# Side-chain replacements in a nanobody against Fasciola thioredoxin domain-containing protein 17

The target was thioredoxin domain-containing protein 17 from the liver fluke Fasciola. Its modelled binding site spanned a loop near the N-terminus, several strands with their adjoining loops, and one face of a helix.

Target sequence: MHSVTLITKLTLILFVAFELRVECARLGTGKIYRSVKTIDRLLEIVSENYGKSIFVEFIGSLREDGESWCPDCRRAEPIVKSALYELPENAVFVVVEVGDRDAWKSSSNPFRRNKACDIKSIPTIIQFGTNKRLSDEDVECREKIVNLFKEVS

Starting nanobody (VHH) sequence: QVQLVESGGGLVQAGDSLRLSCAASGRTFLVNAMAWFRQAPGKEREFVAAIRVFGDSTYYADSVRGRFTISKDNAKNTVNLRMNSLKSEDTAIYYCAAREFSYSRNVFRPDAYDYWGQGTQVTVSS

Here is the predicted structure of the unmutated complex.
């Protein structure tokens, strides 16, 4: 009884906060999501953008200095930024932080285990709900990223 | 490629309120955060407040927390700073700044910002 009531209240608070965060108007235009750290949050974003092309990049989480612990992810960042100017208007781009180095090396990492993601290396960009993905050095190729954006079904 | 134009500065008395506006134009698609910094004569530029464009997160310097409010108006591509209970130490040139997409969350450092406005003078007399 007490546990159910507390969970319901926490769920409502999170749902209201989530709704407010997703109510988007557009300085900077488009829908680019950052600081996504859980499968549940990713799936909420996917649900809210039903019918749009959804691209997800998985990176090593940010350190205290604001940089990803993953050197390959740091190298990819300016290239991804450049490619995002070609993101289609009806598309959404999501940056997921998979955890610190130890959490990422764990075989129990949710982004490794969840079949909708099934991430084996970082950085990786996928089109959510399809088999289309770019991994590792492919994420350092602007042309491949732009092609991924434009090959949407 | 992004241009920022501040407005709303002026001369006011201690205890007064003032509202600054920053209009953004150009290729604003990738702007993910906007901020206000200020610089008093002989001092370094200091962080005042920031807002993330793709969410509701706001950040304030300790010296202004509770007195200043940063907000965005996405229909007008503007960011506003409402300044209440102004003090003489708030006297400075106030700069609007914008940063493009980055994985980084650091909004406090001037070097995290790619575009800057010309500044608007706020002078608070006793």
């Amino acid at each position: 009884m007490h546990s159910v009531t507390l969970i319901t209240k926490l769920t409502l608070i999170l749902f209201v906060a989530f709704e407010l965060r997703v109510e988007c108007a557009r300085l900077g235009t488009g829908k680019i999501y950052r600081s996504v750290k859980t499968i549940d949050r990713l799936l909420e974003i996917v649900s809210e953008n039903y019918g749009k092309s959804i691209f997800v990049e998985f990176i090593g989480s940010l350190r205290e200095d604001g940089e990803s612990w993953c050197p390959d992810c740091r190298r990819a960042e300016p290239i991804v930024k450049s490619a995002l100017y070609e993101l289609p208007e009806n598309a959404v781009f999501v940056v997921v932080e998979v955890g610190d180095r130890d959490a990422w090396k764990s075989s129990s990492n949710p982004f490794r285990r969840n079949k909708a993601c099934d991430i084996k290396s970082i950085p990786t960009i996928i089109q959510f709900g399809t088999n289309k993905r770019l991994s590792d050095e492919d994420v350092e190729c602007r042309e491949k990223i732009v092609n991924l954006f434009k090959e949407v079904s | 490629q992004v241009q920022l134009v501040e407005s709303g500065g002026g001369l006011v008395q201690a205890g007064d309120s003032l509202r600054l506006s920053c209009a953004a134009s150009g290729r604003t698609f990738l702007v993910n955060a906007m901020a206000w910094f200020r610089q008093a004569p002989g001092k370094e530029r200091e962080f005042v407040a920031a807002i993330r464009v793709f969410g509701d997160s706001t950040y304030y310097a300790d010296s202004v927390r509770g007195r200043f409010t940063i907000s965005k108006d996405n229909a007008k591509n503007t960011v506003n700073l409402r300044m209440n209970s102004l003090k003489s130490e708030d006297t400075a040139i106030y700069y609007c700044a914008a940063r493009e997409f980055s994985y980084s969350r650091n909004v406090f450092r001037p070097d995290a910002y790619d575009y800057w406005g010309q500044g608007t003078q706020v002078t608070v007399s006793s």

All structures and binding effects were predicted by computation, and none was measured experimentally. Residues are numbered sequentially along each chain, without an antibody numbering scheme.

In the starting model, CDR1, CDR2 and nearby framework residues surrounded the target loop from Leu27 to Gly30. CDR1 and CDR3 met the target helix at Lys81, Leu84 and Tyr85, and CDR3 extended over the strands bearing Arg34, Glu57, Ile59 and Val95. Each variant was made from, and compared with, the best design so far, termed the incumbent.

## CDR1 and CDR3 at the target loop and helix

The F29S variant was expected to be a stronger binder than the starting design and became the incumbent. In CDR1, Phe29 had rested against target Thr29 and Gly30. Serine kept the contact with Thr29 and formed a main-chain hydrogen bond to its backbone. Because this bond did not involve the hydroxyl, the benefit may have come from a smaller side chain letting the two backbones meet.

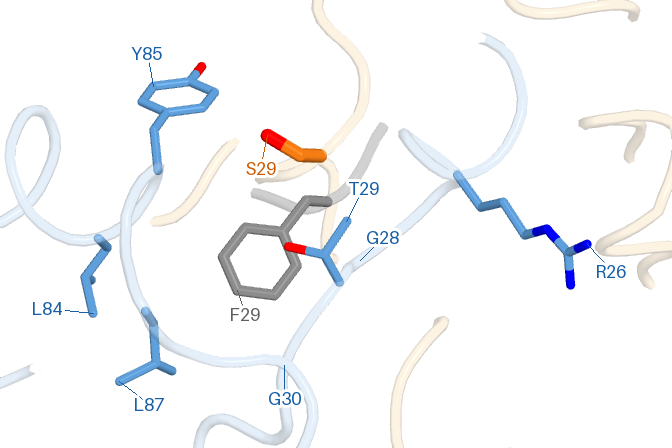
F29S beside target Thr29 and Gly30, with the old side chain in gray, the new one in orange and target residues in blue. Throughout, dashed lines are the polar contacts of just the one model drawn; some don't hold up in repeat predictions, and the text doesn't count them.

L30G gave a variant expected to be a much weaker binder, and it was discarded. Leu30 of CDR1 had lain against Lys81, Leu84 and Tyr85 on the target helix, whereas with glycine no reliable binding arrangement emerged. Removing the side chain probably cost hydrophobic packing and may also have loosened the loop.

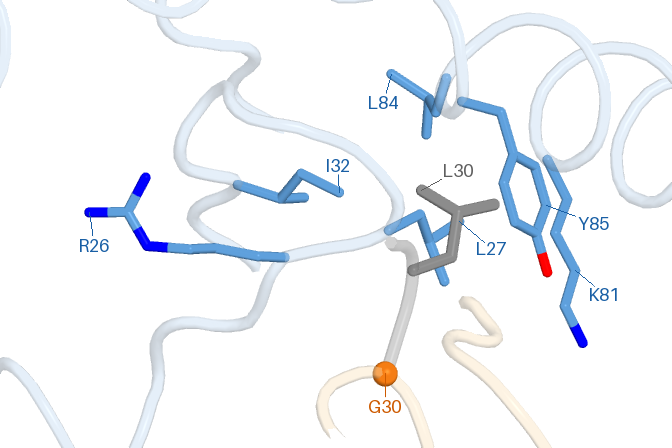
L30G with target Lys81, Leu84 and Tyr85.

A much weaker binder was also expected from E100I+F101L, so the incumbent stood. In CDR3, Glu100 had formed a salt bridge with target Lys81 and a hydrogen bond to Tyr85, while Phe101 had nestled among target Ile32, Arg34, Lys81, Leu84 and Val95. The variant could not be placed with confidence. Isoleucine cannot supply those polar bonds and leucine offers less surface than a phenyl ring, but the two effects were not separated.

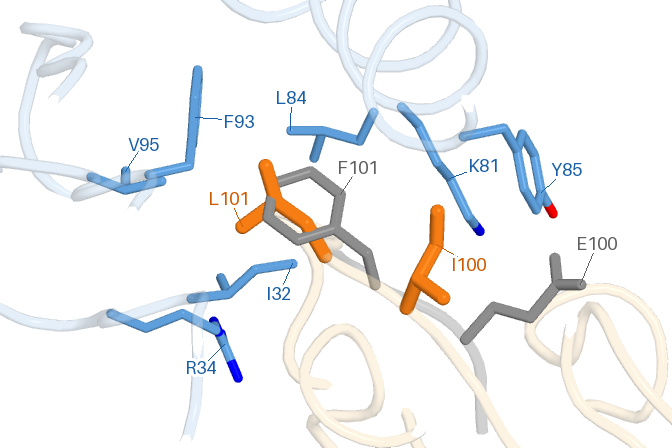
E100I+F101L among target Ile32, Arg34, Lys81, Leu84, Tyr85 and Val95.

## The CDRs along the target strands

With F54Y+D111G, the nanobody was expected to be about as strong a binder as the incumbent, and neither replacement was kept. Tyrosine at CDR2 position 54 covered target Gly28, Gly30 and Ile32 just as phenylalanine had. CDR3 position 111 made no persistent target contact as either residue, consistent with the unchanged outcome.

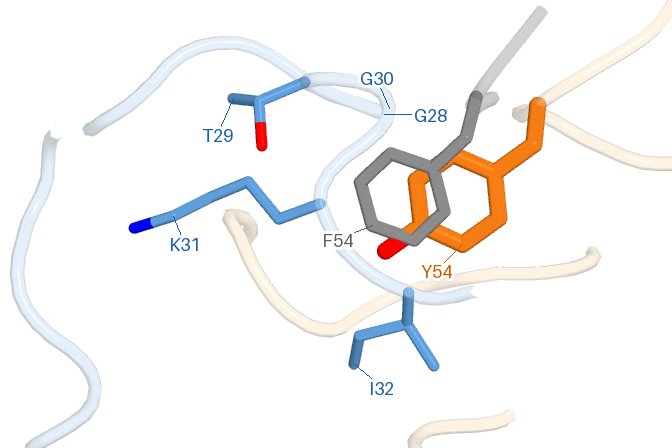
F54Y beside the target segment from Gly28 to Ile32.

The Y103L variant was expected to be a far weaker binder and was rejected. Tyr103 of CDR3 had contacted target Glu57, Ile59, Glu77 and Val95, hydrogen bonding to Glu57 through its hydroxyl and to Glu77 through its backbone. With leucine, the modelled complex became uncertain. This partly nonpolar, partly acidic surface apparently suited a ring with a polar tip.

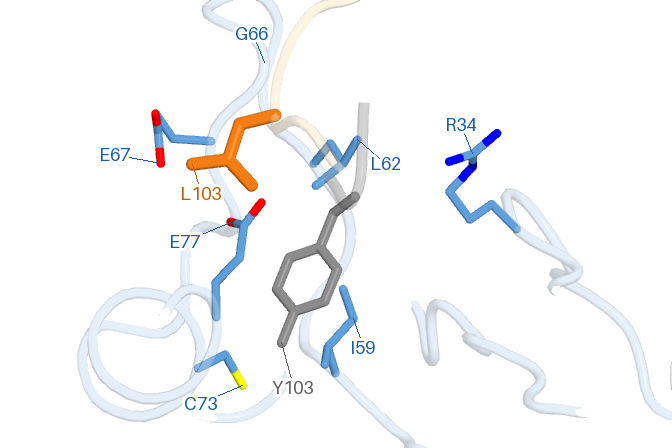
Y103L laid onto the earlier design's pose, near target Ile59, Leu62 and Glu77.

N32I+F54Y was expected to yield a much stronger binder, and both replacements entered the incumbent. Asn32 of CDR1 had only grazed target Arg34, whereas isoleucine packed against it, plausibly using the arginine's aliphatic stem. Binder Tyr54 retained the earlier ring contacts, reached target Lys31 and hydrogen bonded to the backbone of Gly30. A potentially repulsive approach between binder Arg52 and target Arg34 also disappeared. The earlier neutral result with F54Y+D111G pointed toward Ile32 as a contributor, although N32I was never tested alone.

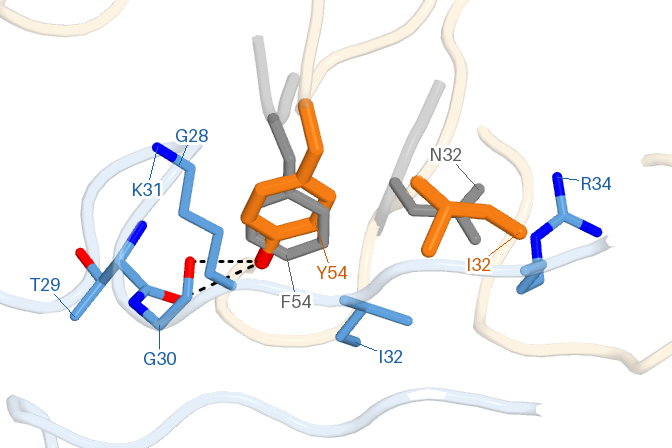
N32I+F54Y with target Gly30, Lys31, Ile32 and Arg34.

## CDR1 and CDR3 around the helix and its margins

G26T produced an expected weaker binder and was not retained. Gly26 of CDR1 had lightly brushed target Ala25, and threonine found no lasting partner. Although binder Ser29 gained contact with target Thr29, binder Arg27 lost its packing against Tyr85, and binder Val31 and Met34 lost theirs against Leu27. A branched residue in place of flexible glycine may have shifted CDR1 as a whole.

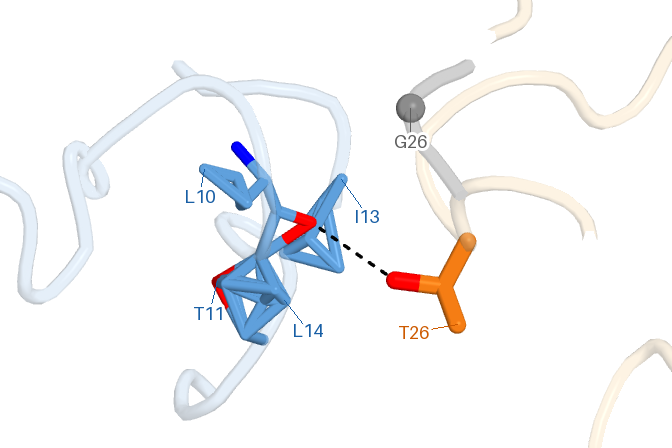
G26T with the old binder laid onto the new pose, showing target Leu10, Thr11, Ile13 and Leu14.

The single replacement E100P was expected to make the nanobody a much weaker binder, leaving the incumbent in place. No dependable pose was obtained. Proline lacks the carboxylate through which Glu100 had bonded to target Lys81 and Tyr85, and it also restricts the backbone, so either lost bonds or a distorted CDR3 could have been responsible.

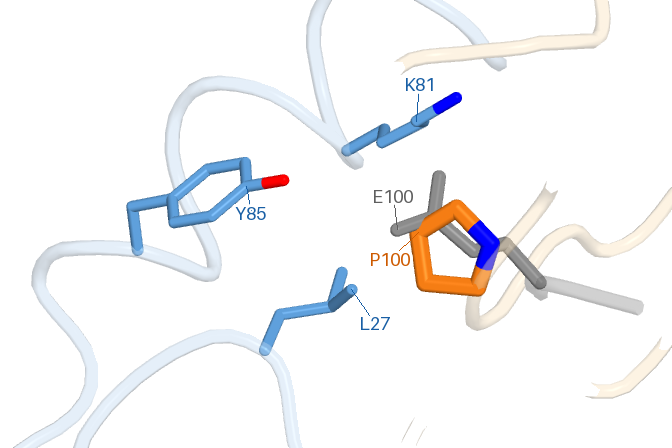
E100P with target Leu27, Lys81 and Tyr85.

For R27T+S104L, the expectation was again a far weaker binder, and the pair was dropped. Arg27 of CDR1 had leaned on target Tyr85 and hydrogen bonded to its backbone, while the backbone of CDR3 Ser104 had bonded to target Arg34. The variant's placement was unresolved. Threonine may have been too short to reach the helix, or leucine too bulky for its place in CDR3.

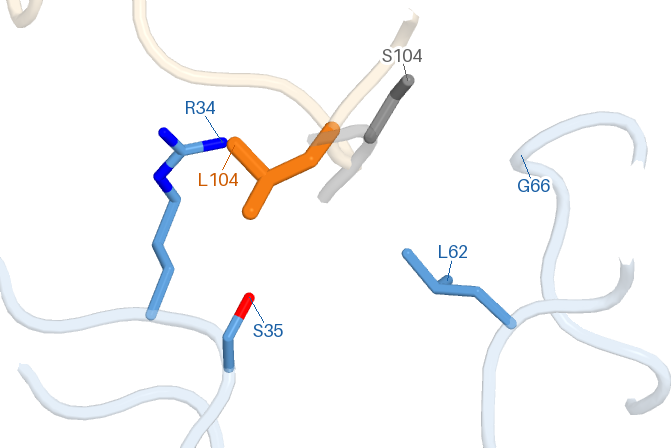
S104L laid onto the earlier design's pose, near target Arg34, Ser35, Leu62 and Gly66.

L30V+I32V was expected to be a much weaker binder and did not displace the incumbent. Binder Leu30 had covered target Lys81, Leu84 and Tyr85, and binder Ile32 had met Arg34. Both replacements preserved hydrophobic character, yet no credible complex resulted. This suggested that reach and shape mattered at one or both positions.

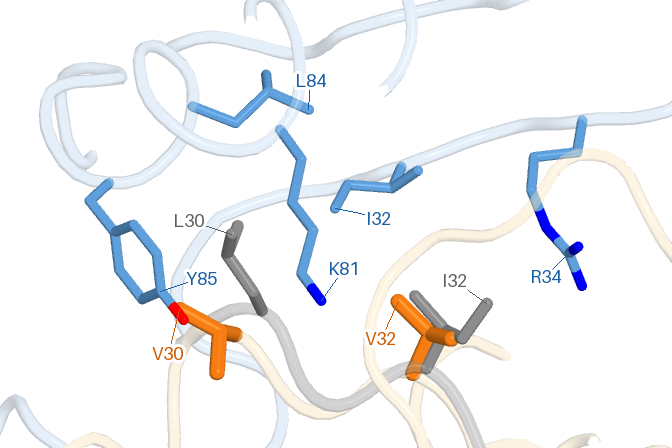
L30V+I32V laid onto the earlier design's pose, with target Arg34, Lys81, Leu84 and Tyr85.

The L30F+D114E variant was likewise set aside as an expected far weaker binder. Its binding geometry was too uncertain to assign contacts. Asp114 of CDR3 had made only glancing contact with target Lys81, whereas Leu30 had sat directly on the helix. A poor fit of the larger, rigid ring was therefore plausible, though an effect of Glu114 could not be excluded.

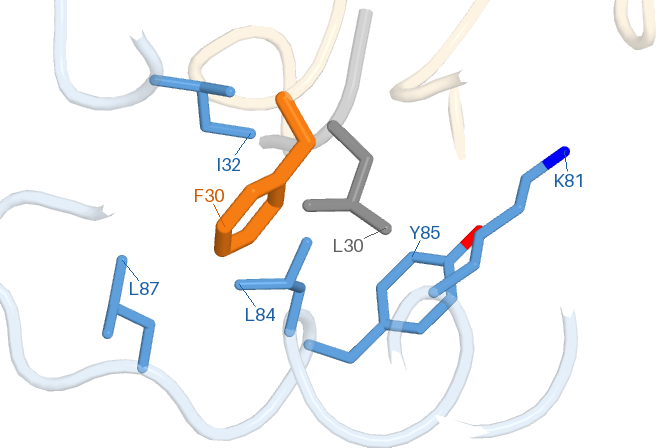
L30F beside target Lys81, Leu84, Tyr85 and Leu87.

Introducing T28W+Y103W gave an expected much weaker binder, which was rejected. Thr28 of CDR1 had hydrogen bonded to the backbone of target Ala25 and touched Leu27, while Tyr103 had directed its hydroxyl to target Glu57. The variant had no well-defined pose. Each tryptophan removed a hydroxyl and added bulk, and either could have disrupted the fit.

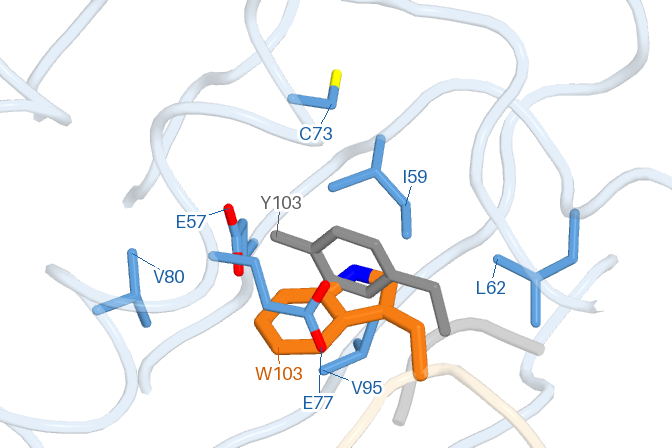
Y103W among target Glu57, Ile59, Glu77 and Val95.

Y103M+S104Y was also expected to be a far weaker binder, and the incumbent was unchanged. The model offered no trustworthy arrangement of the complex. Methionine could not reproduce the hydrogen bond from Tyr103 to target Glu57, and a large ring at binder position 104 might have disturbed the backbone bond to target Arg34.

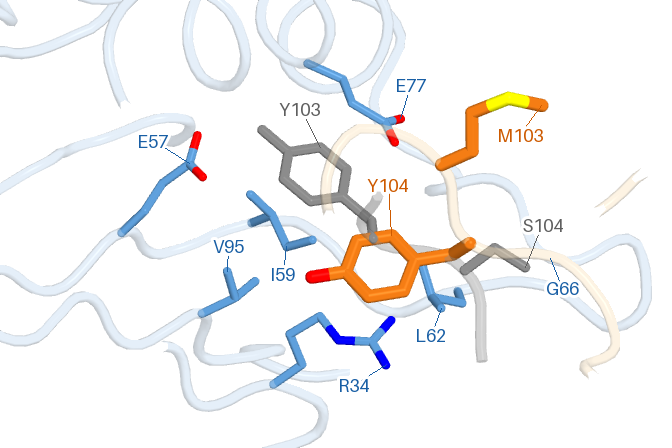
Y103M+S104Y laid onto the earlier design's pose, with target Arg34, Glu57, Leu62 and Glu77.

## The surface around target Ile32 and Arg34

Y54F+S102R was expected to be a stronger binder and became the incumbent. Restoring Phe54 preserved packing against target Gly28, Gly30, Lys31 and Ile32 but removed the hydrogen bond to Gly30. In CDR3, Arg102 kept the backbone bond to target Arg34 and lost the serine's bond to Glu77. Contact with target Leu62 passed from binder Arg105 to Tyr103, and binder Arg52 again approached the like-charged Arg34. These contacts did not readily explain the gain, which could not be assigned to either replacement.

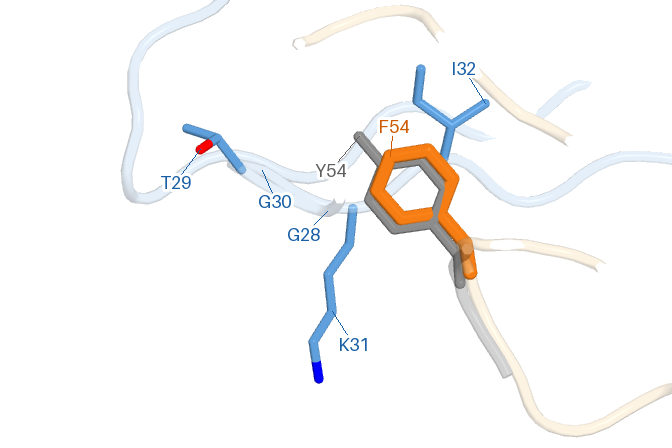
Y54F beside target Gly28, Gly30, Lys31 and Ile32.

With I32F, a much weaker binder was expected, so isoleucine was kept. The new ring lay against target Ile32 instead of Arg34. Binder Thr28 lost its hydrogen bond to target Leu27, and binder Leu30 and framework Asn77 lost contact with target Lys81 and Arg26, respectively. Binder Phe54 gained contact with target Thr29, while binder Arg105 came against the positively charged Arg34. The larger side chain thus appeared to unsettle the interface well beyond its own position.

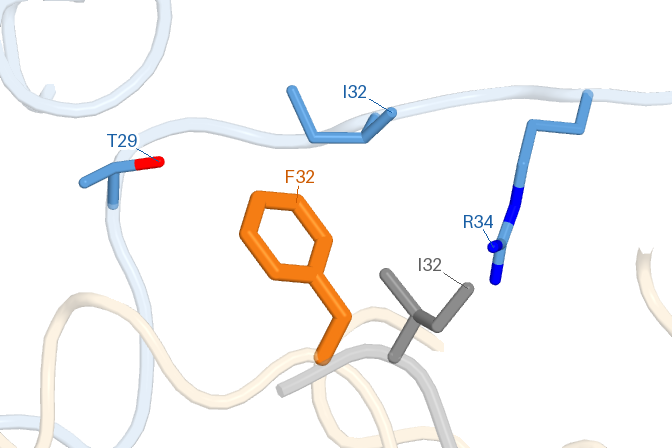
Binder I32F with target Thr29, Ile32 and Arg34.

The R102H+S104G variant was expected to be a far weaker binder and was not carried forward. His102 maintained the backbone bond to target Arg34. Ser104 had also bonded to Arg34 through its backbone and had touched target Gly66, but glycine merely skimmed Arg34 and Leu62. Binder Phe101 lost contact with target Val80, and binder Arg105 lost its hydrogen bond to Ser35. Added flexibility may have loosened CDR3, although the histidine could also have contributed.

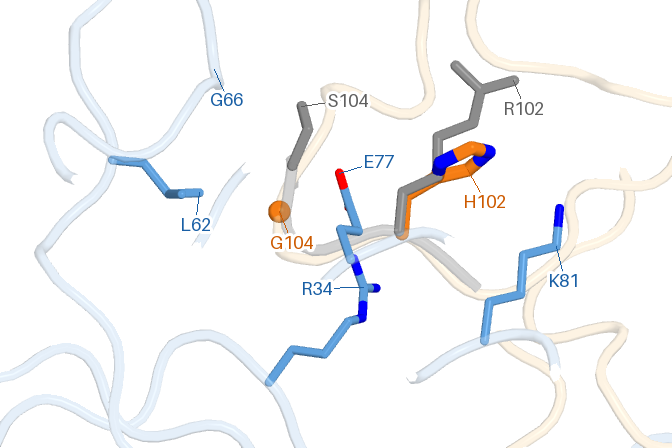
R102H+S104G with target Arg34, Leu62, Gly66 and Glu77.

F54T+S104E led to an expected much weaker binder, and the incumbent remained. No convincing pose was found. Threonine probably could not cover the target surface from Gly28 to Ile32 as Phe54 had, and glutamate brought length and charge to the spot where Ser104 had met target Arg34 and Gly66. Their separate effects were unknown.

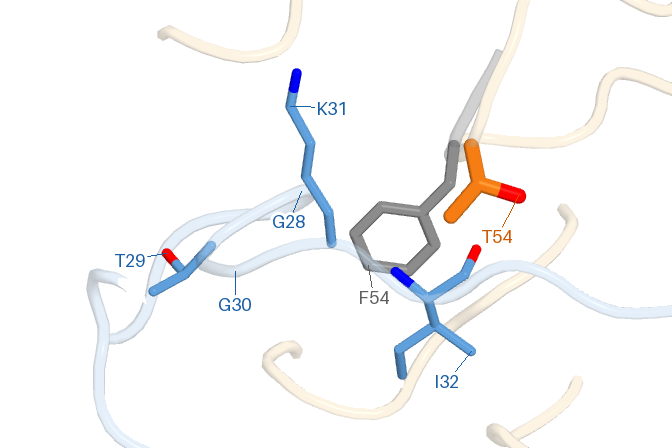
F54T laid onto the earlier design's pose, beside target Gly28, Gly30, Lys31 and Ile32.

## The interface as a whole

The best design overall carried F29S+N32I+S102R, with position 54 returned to phenylalanine. It was expected to be a much stronger binder than the starting nanobody, and its interface was modelled with confidence.

Final nanobody sequence: QVQLVESGGGLVQAGDSLRLSCAASGRTSLVIAMAWFRQAPGKEREFVAAIRVFGDSTYYADSVRGRFTISKDNAKNTVNLRMNSLKSEDTAIYYCAAREFRYSRNVFRPDAYDYWGQGTQVTVSS

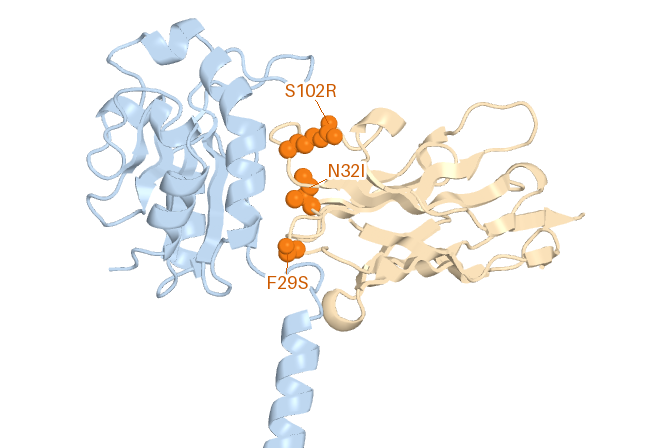
The whole final complex, with the target in pale blue, the binder in pale orange and the side chains that differ from the start as orange spheres.

The predictions favored a binder that held the target's helix and strands with closely fitted side chains. On the helix, these were Leu30 against target Lys81, Leu84 and Tyr85, and acidic Glu100 paired with Lys81 and Tyr85. Binder Phe101 bridged the helix and strands, while Tyr103 supplied both a ring and a hydroxyl for the surface around target Glu57. Target Arg34 was best served by binder Ile32 and by backbone bonds from CDR3, with small Ser104 retained and either serine or arginine at position 102. Along the target's N-terminal loop, the predictions favored serine over phenylalanine at binder position 29 and accepted either phenylalanine or tyrosine at position 54.

The predictions disfavored threonine in place of binder Gly26, glycine at position 30, phenylalanine at 32, proline at 100 and leucine at 103. Every variant that altered Leu30, Glu100, Phe101, Tyr103 or Ser104 was expected to be a much weaker binder, although the evidence for Phe101 and Ser104 came only from paired replacements. On balance, the predictions favored preserving these residues and refining the fit beside them, at the target's N-terminal loop and around Arg34.